# Minibinder design against RecX

The target was the regulatory protein RecX from Eubacteriales.

Target sequence: MPELKQVKDRCYRLLAYRSRTVHEMKTRLEKAGFSESVIEAVLAQLTEQRLLDDESFARDWIKRRLATKPVGVRYLWAELLQKGINREIIADELRIYDEDCEYEAAMRLAYGKMNRGTKVKWHRIAGLLSRRGFSGSVINKVYRTIVEDGRFDIS

Starting minibinder: EDDEEFAEYLELFTSEEVLEKVFEELKEEYGEDDFENDDEFIDLLFEEMFKRVARAFKKFKKR

Modelled complex:
Amino acid sequence: MPELKQVKDRCYRLLAYRSRTVHEMKTRLEKAGFSESVIEAVLAQLTEQRLLDDESFARDWIKRRLATKPVGVRYLWAELLQKGINREIIADELRIYDEDCEYEAAMRLAYGKMNRGTKVKWHRIAGLLSRRGFSGSVINKVYRTIVEDGRFDIS
Amino acid sequence: EDDEEFAEYLELFTSEEVLEKVFEELKEEYGEDDFENDDEFIDLLFEEMFKRVARAFKKFKKR
């Protein structure tokens, strides 16, 4: 009973600071040394009350990331998977970042790395886009566009 | 040529299954506390993915 109140108070404080995934909250409570049965009971309660809400978390995360860093859909997938969000939720929330949007972001990133009038080796662009988690289909489209623009260093 | 073939190879041989496999392999290799922020782990993941595809492509081109 006192442990239950301690766990709930801890969760309310953590949630007052920022939203958290169920996995994040569970990990924090386990590291604090609370018993598993009390942790699970509190997590279930907070989820039922929608104070923990992985769908909303994923939606907000995607919006924030795309506003601050040019990354591909696979990068977002990996980030949300790291936060312990269910794969079905991740897939649903990423539908709004469609291939056209991903392609435009990849093109801006690739051309931002090329100086005016200079040519660049594809391996540098492929590595950049791959490290930012752009899907293979999008990377291939970027390749074909840049080839048509004559911007690759073939030698 | 090689650049065009590599771009097509990259599309064919990257998948959610490969991503998740490498993700789990890196989590097992590195502890949860080995990274101070999520970006370091995710950056490592995609660097490893790129290296694996590049190595596989070189092996594929040998005959």

All structures and binding effects here were predicted by computation, and none was measured experimentally.

## Design 1: D38N, F41I

With D38N and F41I, the binder scored below its parent (the best design so far, here the starting sequence). In the binder's third helix, D38 had formed a salt bridge with target K83, and F41 had packed against target Q82. Neutral asparagine lost the charge pair, and both new residues only grazed Q82. Either loss could have mattered.

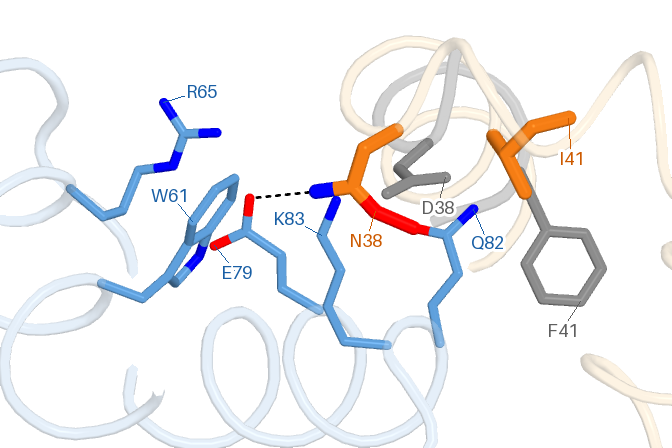
D38N and F41I near target R65, Q82 and K83, with old side chains in gray, new ones in orange and target residues in blue. Only one of the repeated predictions is pictured each time, with dashes for its possible hydrogen bonds; the text follows the consensus of the predictions, so the two can differ.

## Design 2: E11S, D39E

E11S with D39E left the ranking about level, and the parent was retained. Serine in the first helix still touched target G136 but gave up the glutamate's contact with S137 and hydrogen bond to N140. The longer E39 exchanged a salt bridge with target R65 for one with K69 and escaped the like charge of E79. A loss and a gain may have cancelled.

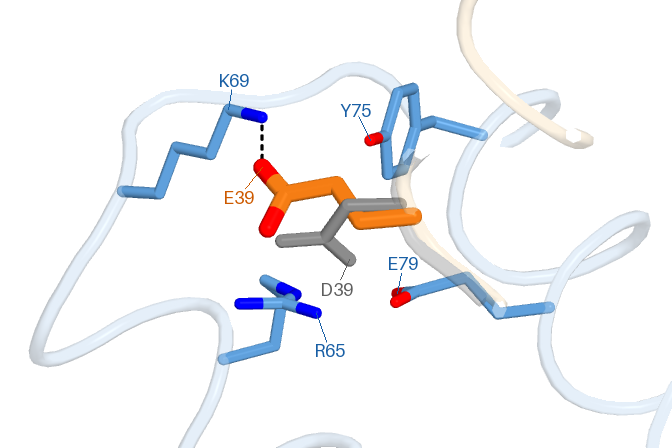
D39E with target R65, K69, Y75 and E79.

## Design 3: F6G, S15D, E20V

F6G, S15D and E20V were together predicted to diminish binding. No reliable pose emerged, so only the old contacts were informative. Binder F6 had rested on target H123 and A126, and E20 had made a hydrogen bond to target W77 and a salt bridge with R87. Glycine and valine could not reproduce these interactions. S15, in a binder loop, had only brushed target R74.

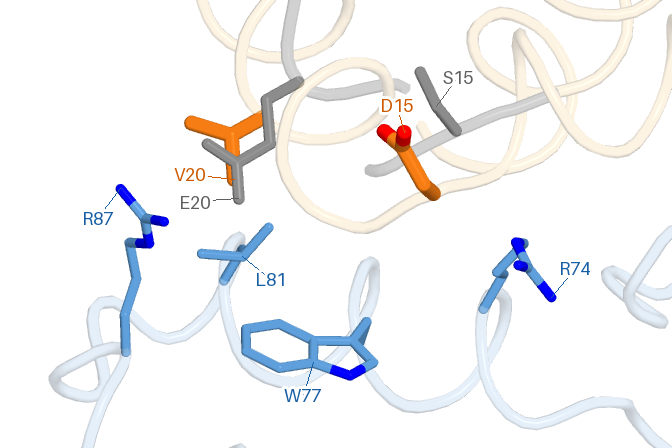
E20V and S15D beside target R74, W77, L81 and R87.

## Design 4: F35Q, D39E, A54E

The combination of F35Q, D39E and A54E ranked higher and became the parent. In the loop before the third helix, Q35 reached target E24, whereas phenylalanine had made no lasting contact. E39 again paired with target K69, clear of E79. Position 54 had no stable target contact before or after. The glutamine plausibly suited the polar surface nearby, but its contribution was not isolated.

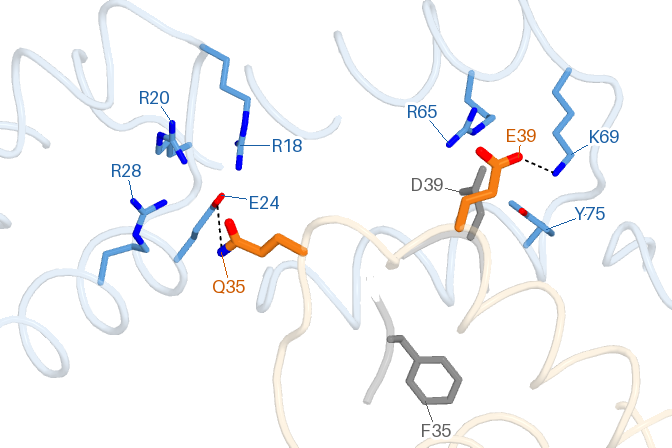
D39E and F35Q with target E24, R65, K69 and Y75.

## Design 5: D3A, E11S, F50V

A binder carrying D3A, E11S and F50V was expected to be weaker. A3 stayed against target W122 and Y143, adding a backbone hydrogen bond to W122, while S11 again lost target S137 and N140. In the third helix, F50 had lain across target G127 and S130; valine touched S130 and R131 instead. Glycine leaves room on a helix surface for a flat ring, which valine probably could not fill.

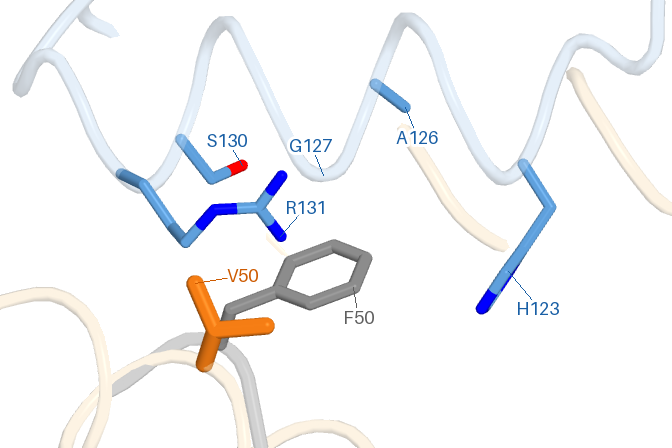
F50V against target G127, S130 and R131.

## Design 6: E11T, E47R

E11T and E47R were expected to reduce affinity. T11 hydrogen-bonded to the backbone of target G136 but no longer reached S137 or N140. In the third helix, E47 had formed a salt bridge with target R131, and the mutation put one arginine against another. Repulsion was a likely cost, though the shorter residue at 11 may have added to it.

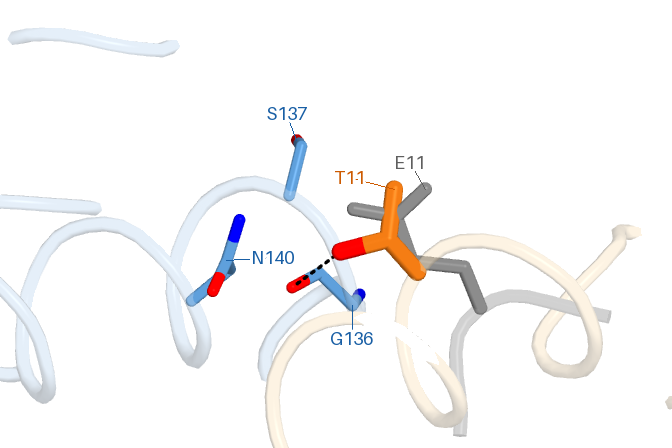
E11T near target G136, S137 and N140.

## Design 7: E39P, F46L

The E39P and F46L variant scored far below the parent. Its pose could not be modelled with confidence. Binder E39 had paired with target K69, and F46 had sat among target R74, Y75, A78, R131 and G133. Proline removed the charge and could have distorted the third helix, while leucine offered less surface than the ring.

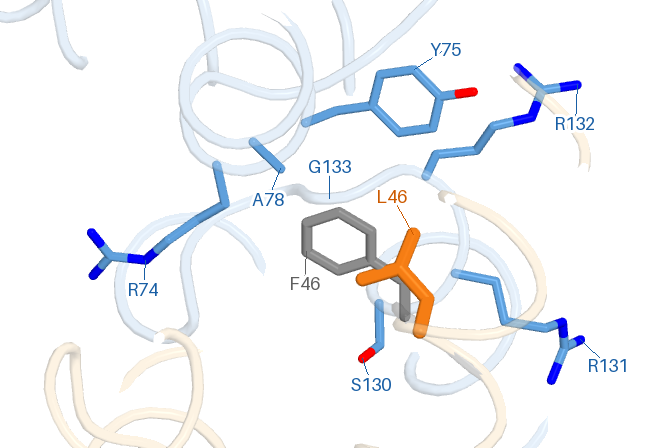
F46L, laid onto the parent's pose, among target R74, Y75, A78, R131 and G133.

## Design 8: A7L, E47D

A7L and E47D were predicted to boost binding, and both were carried forward. In the parent, A7 of the first helix had contacted only target N140. Leucine extended across target W122, I139, N140 and Y143, a largely hydrophobic patch. D47 preserved the salt bridge to target R131, and binder E11 lost its hydrogen bond to N140. Fuller packing at 7 was a plausible source of the gain, although the mutations were tested together.

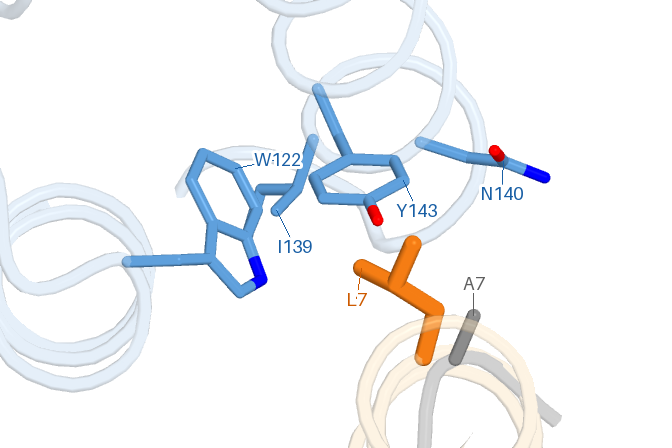
A7L with target W122, I139, N140 and Y143.

## Design 9: F6W, E11Q

Introducing F6W and E11Q gave a design that ranked lower. The larger W6 touched target A126 in place of H123, and binder F50 lost its own contact with A126. Q11 added a hydrogen bond to the backbone of target G136. That bond evidently did not offset the costs, which may have included a poorer fit for the bulky indole.

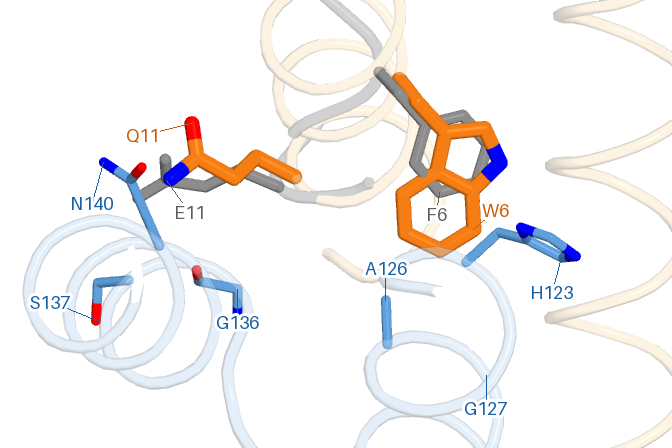
E11Q and F6W near target H123, A126, G136 and N140.

## Design 10: F6M, I42L, D43N

F6M, I42L and D43N together scored below the parent. Methionine did not maintain the ring's contact with target H123. In the third helix, L42 packed against target Y75, A78 and E79 as isoleucine had, but N43 lost the aspartate's hydrogen bond to Y75. The contacts therefore pointed to positions 6 and 43 more than to 42.

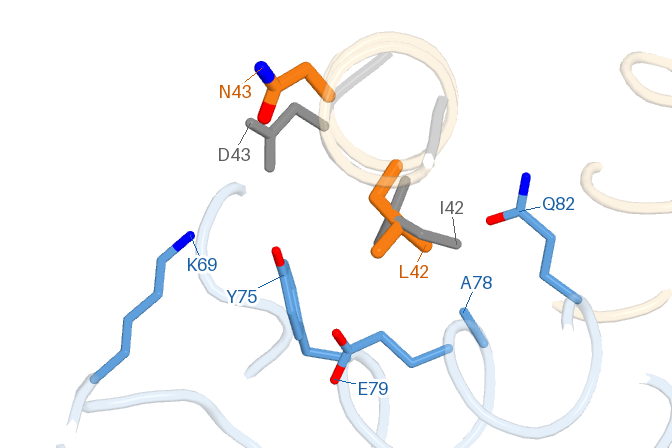
I42L and D43N beside target Y75, A78 and E79.

## Design 11: E16A, F50S, E54A

E16A, F50S and E54A were expected to make a much weaker binder. In the parent, F50 had spanned target H123, A126, G127, S130 and R131; serine kept only R131. A54 lost the hydrogen bond to target H123 that E54 had acquired by this stage, and A16, in the second helix, no longer lay against target W77. Each mutation removed side-chain surface, with the broadest loss at 50.

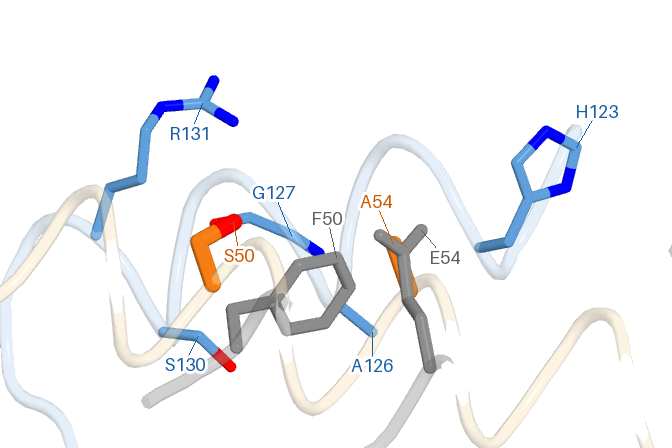
F50S and E54A facing target H123, A126, G127, S130 and R131.

## Design 12: T14L, F50R

With T14L and F50R, the binder ranked far lower. At the end of the first helix, L14 touched target S130 and G136 but lost the backbone hydrogen bond that T14 had made to target R74. R50 covered only G127 and R131 of the old patch and brought a positive charge close to R131. Lost ring packing and repulsion probably both contributed.

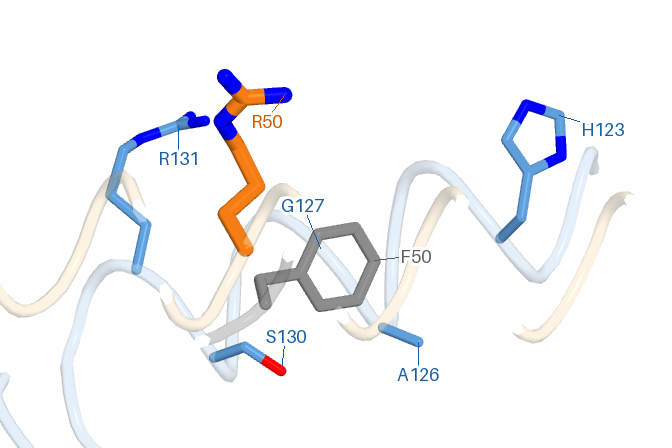
F50R with target H123, A126, G127, S130 and R131.

## Design 13: T14E, E16L

T14E and E16L made little difference to predicted binding and were not kept. E14 retained the backbone hydrogen bond to target R74, packed against R74, S135 and G136, and hydrogen-bonded to the G136 backbone. L16 touched target W77 as glutamate had. Binder E4 lost a salt bridge with target R144, and overall the added contacts brought no advantage.

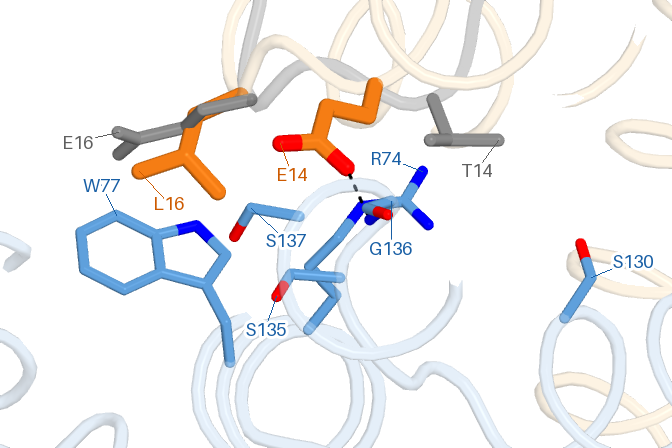
T14E and E16L near target R74, W77, S135 and G136.

## Design 14: F23V, F46M

The pair F23V and F46M was predicted to diminish binding sharply. F23, in the second helix, had packed against target L81 and Q82, whereas valine scarcely reached Q82. M46 kept target Y75 and R131 but lost R74, A78 and G133. Shrinking both aromatic side chains probably left the middle of the interface underpacked, though the cost could not be divided between them.

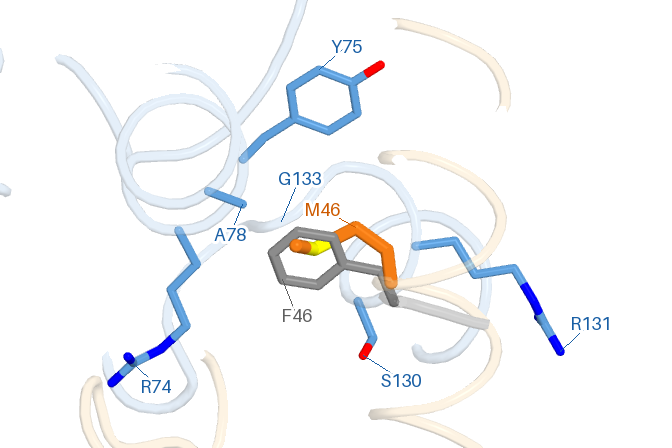
F46M among target R74, Y75, A78, R131 and G133.

## Design 15: S15D, F41H

S15D with F41H scored far below the parent. No dependable pose was obtained. Binder S15 had only skimmed target R74 and F41 had touched only target Q82, so the old contacts did not explain so large a drop. S15D had also been present when design 3 lacked a clear pose, but it was never tested alone.

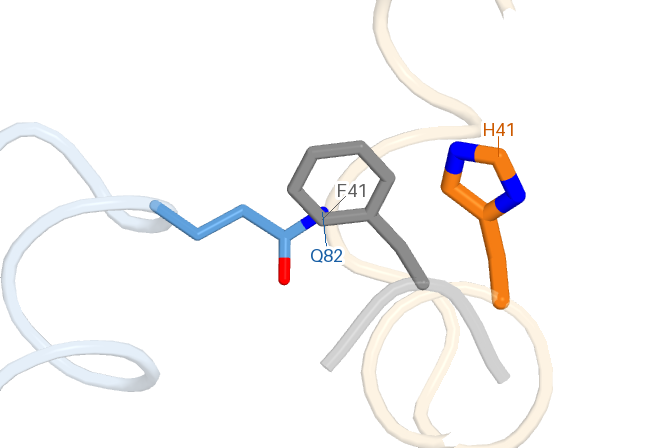
F41H, laid onto the parent's pose, next to target Q82.

## Design 16: L7I, F46L

L7I and F46L ranked about even with the parent, which stayed in place. I7 kept target W122, N140 and Y143 but lost I139. L46 held target Y75, R131 and G133 while giving up R74 and A78. Binder L19 picked up A78 and binder E16 paired with R74, perhaps compensating. Leucine was thus tolerated at 46 here, suggesting that E39P drove much of the drop in design 7.

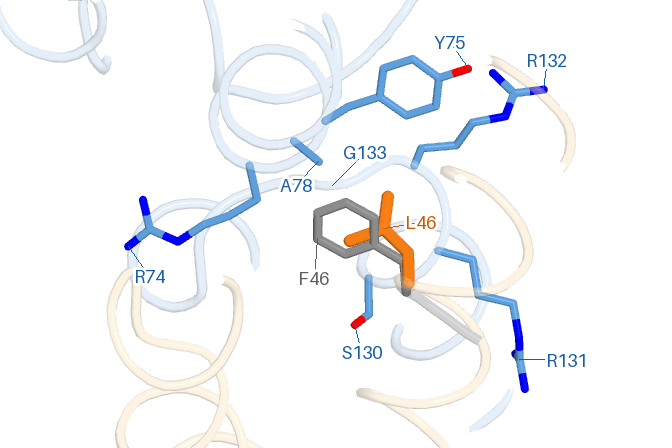
F46L with target R74, Y75, A78, R131 and G133.

## Design 17: D34Y, D38G

D34Y and D38G were expected to enhance affinity, and this design became the parent. Loop residue D34 had made no consistent target contact; Y34 packed against target Q82 and hydrogen-bonded to it through the backbone. Neighboring Q35 gained hydrogen bonds to target H23 and Q82. G38 gave up the salt bridge to target K83, and binder F41 left Q82. Glycine may have let the loop settle onto the target, an advantage that asparagine in design 1 would not have offered to the same degree.

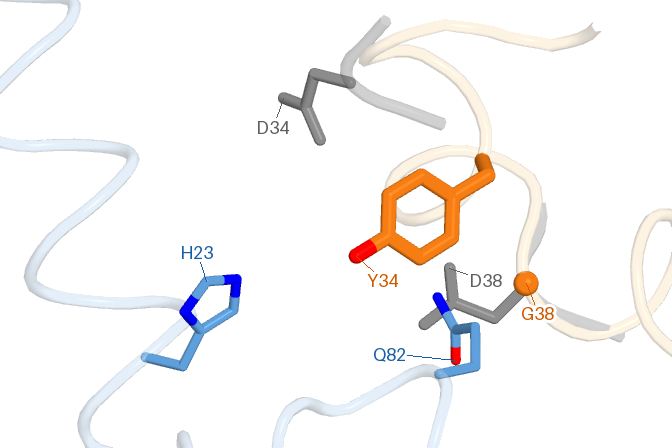
D34Y and D38G near target H23 and Q82, with the old binder laid onto the new pose.

## Design 18: L7N, E16L

The binder with L7N and E16L scored above its parent and replaced it. N7 traded leucine's broad packing for hydrogen bonds to target W122 and N140, while still resting on W122. L16 packed against target R74 and W77, which E16 had only grazed in this parent. Binder D3 and F57 also gained contacts with target H123. E16L had brought no gain alongside T14E, so the benefit may have come from N7 or depended on the new background.

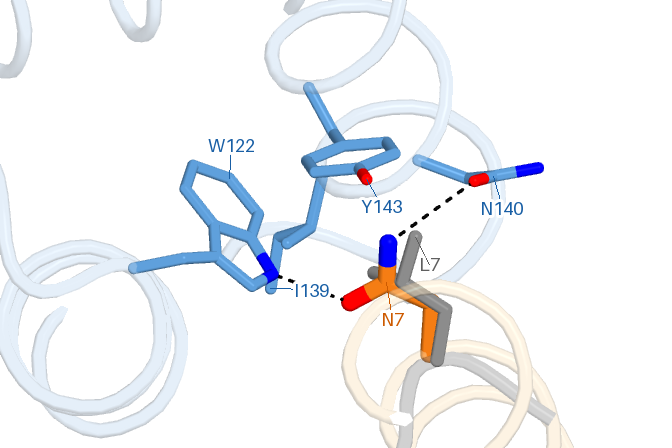
L7N with target W122, I139, N140 and Y143.

## Design 19: Q35L, D47E

Q35L and D47E left predicted affinity essentially unchanged and were not adopted. L35 replaced the glutamine's hydrogen bonds to target H23 and Q82 with packing against H23 and T27. E47 kept the salt bridge to target R131. Polar and nonpolar contacts seemed comparably useful at 35, as did either acid at 47.

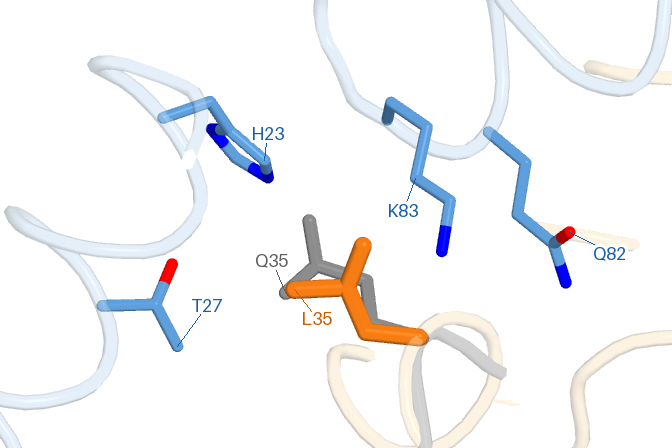
Q35L beside target H23, T27 and Q82.

## The best design

Design 18 was the best overall and ranked far higher than the start, with a confidently predicted interface. Relative to the starting sequence, it carried A7N, E16L, D34Y, F35Q, D38G, D39E, E47D and A54E.

Final sequence: EDDEEFNEYLELFTSLEVLEKVFEELKEEYGEDYQENGEEFIDLLFDEMFKRVERAFKKFKKR

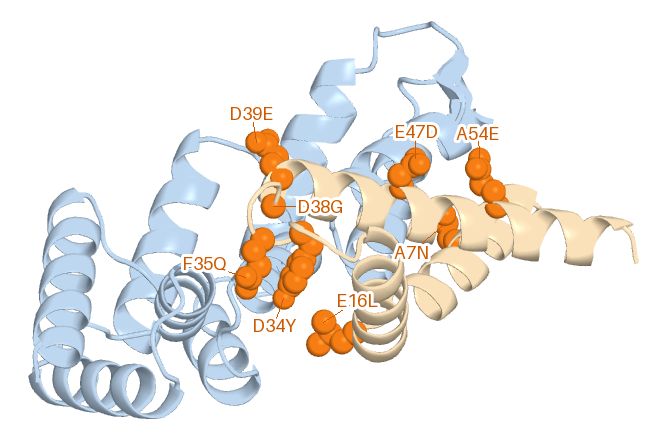
The final complex, with the target in pale blue, the binder in pale orange and side chains that differ from the start as orange spheres.

## What the predictions favored against RecX

The predictions favored phenylalanine at binder position 50, over target G127, S130 and R131, and at 6, against target H123 and A126. Every design replacing either ranked lower, though always with other mutations present. The center of the interface rested on binder F23, I42 and F46, which covered target Y75, A78, L81 and Q82 between them. Leucine was tolerated at 46, but shrinking 23 and 46 together was strongly disfavored.

Around this core, the models favored acids facing the target's basic residues: binder E20 with R87, E39 with K69, and aspartate or glutamate at 47 with R131. At position 7, leucine packing and asparagine hydrogen bonding both featured in gains near target W122 and N140. The best design also placed L16 against target R74 and W77 and brought its Y34–G38 segment up to target Q82.

Features to avoid, judging from the lower-ranked combinations, were positive charge near target R131, small residues at 6 or 50, proline at 39 and aspartate at 15. Replacing binder E11 or F41 never came with a predicted gain.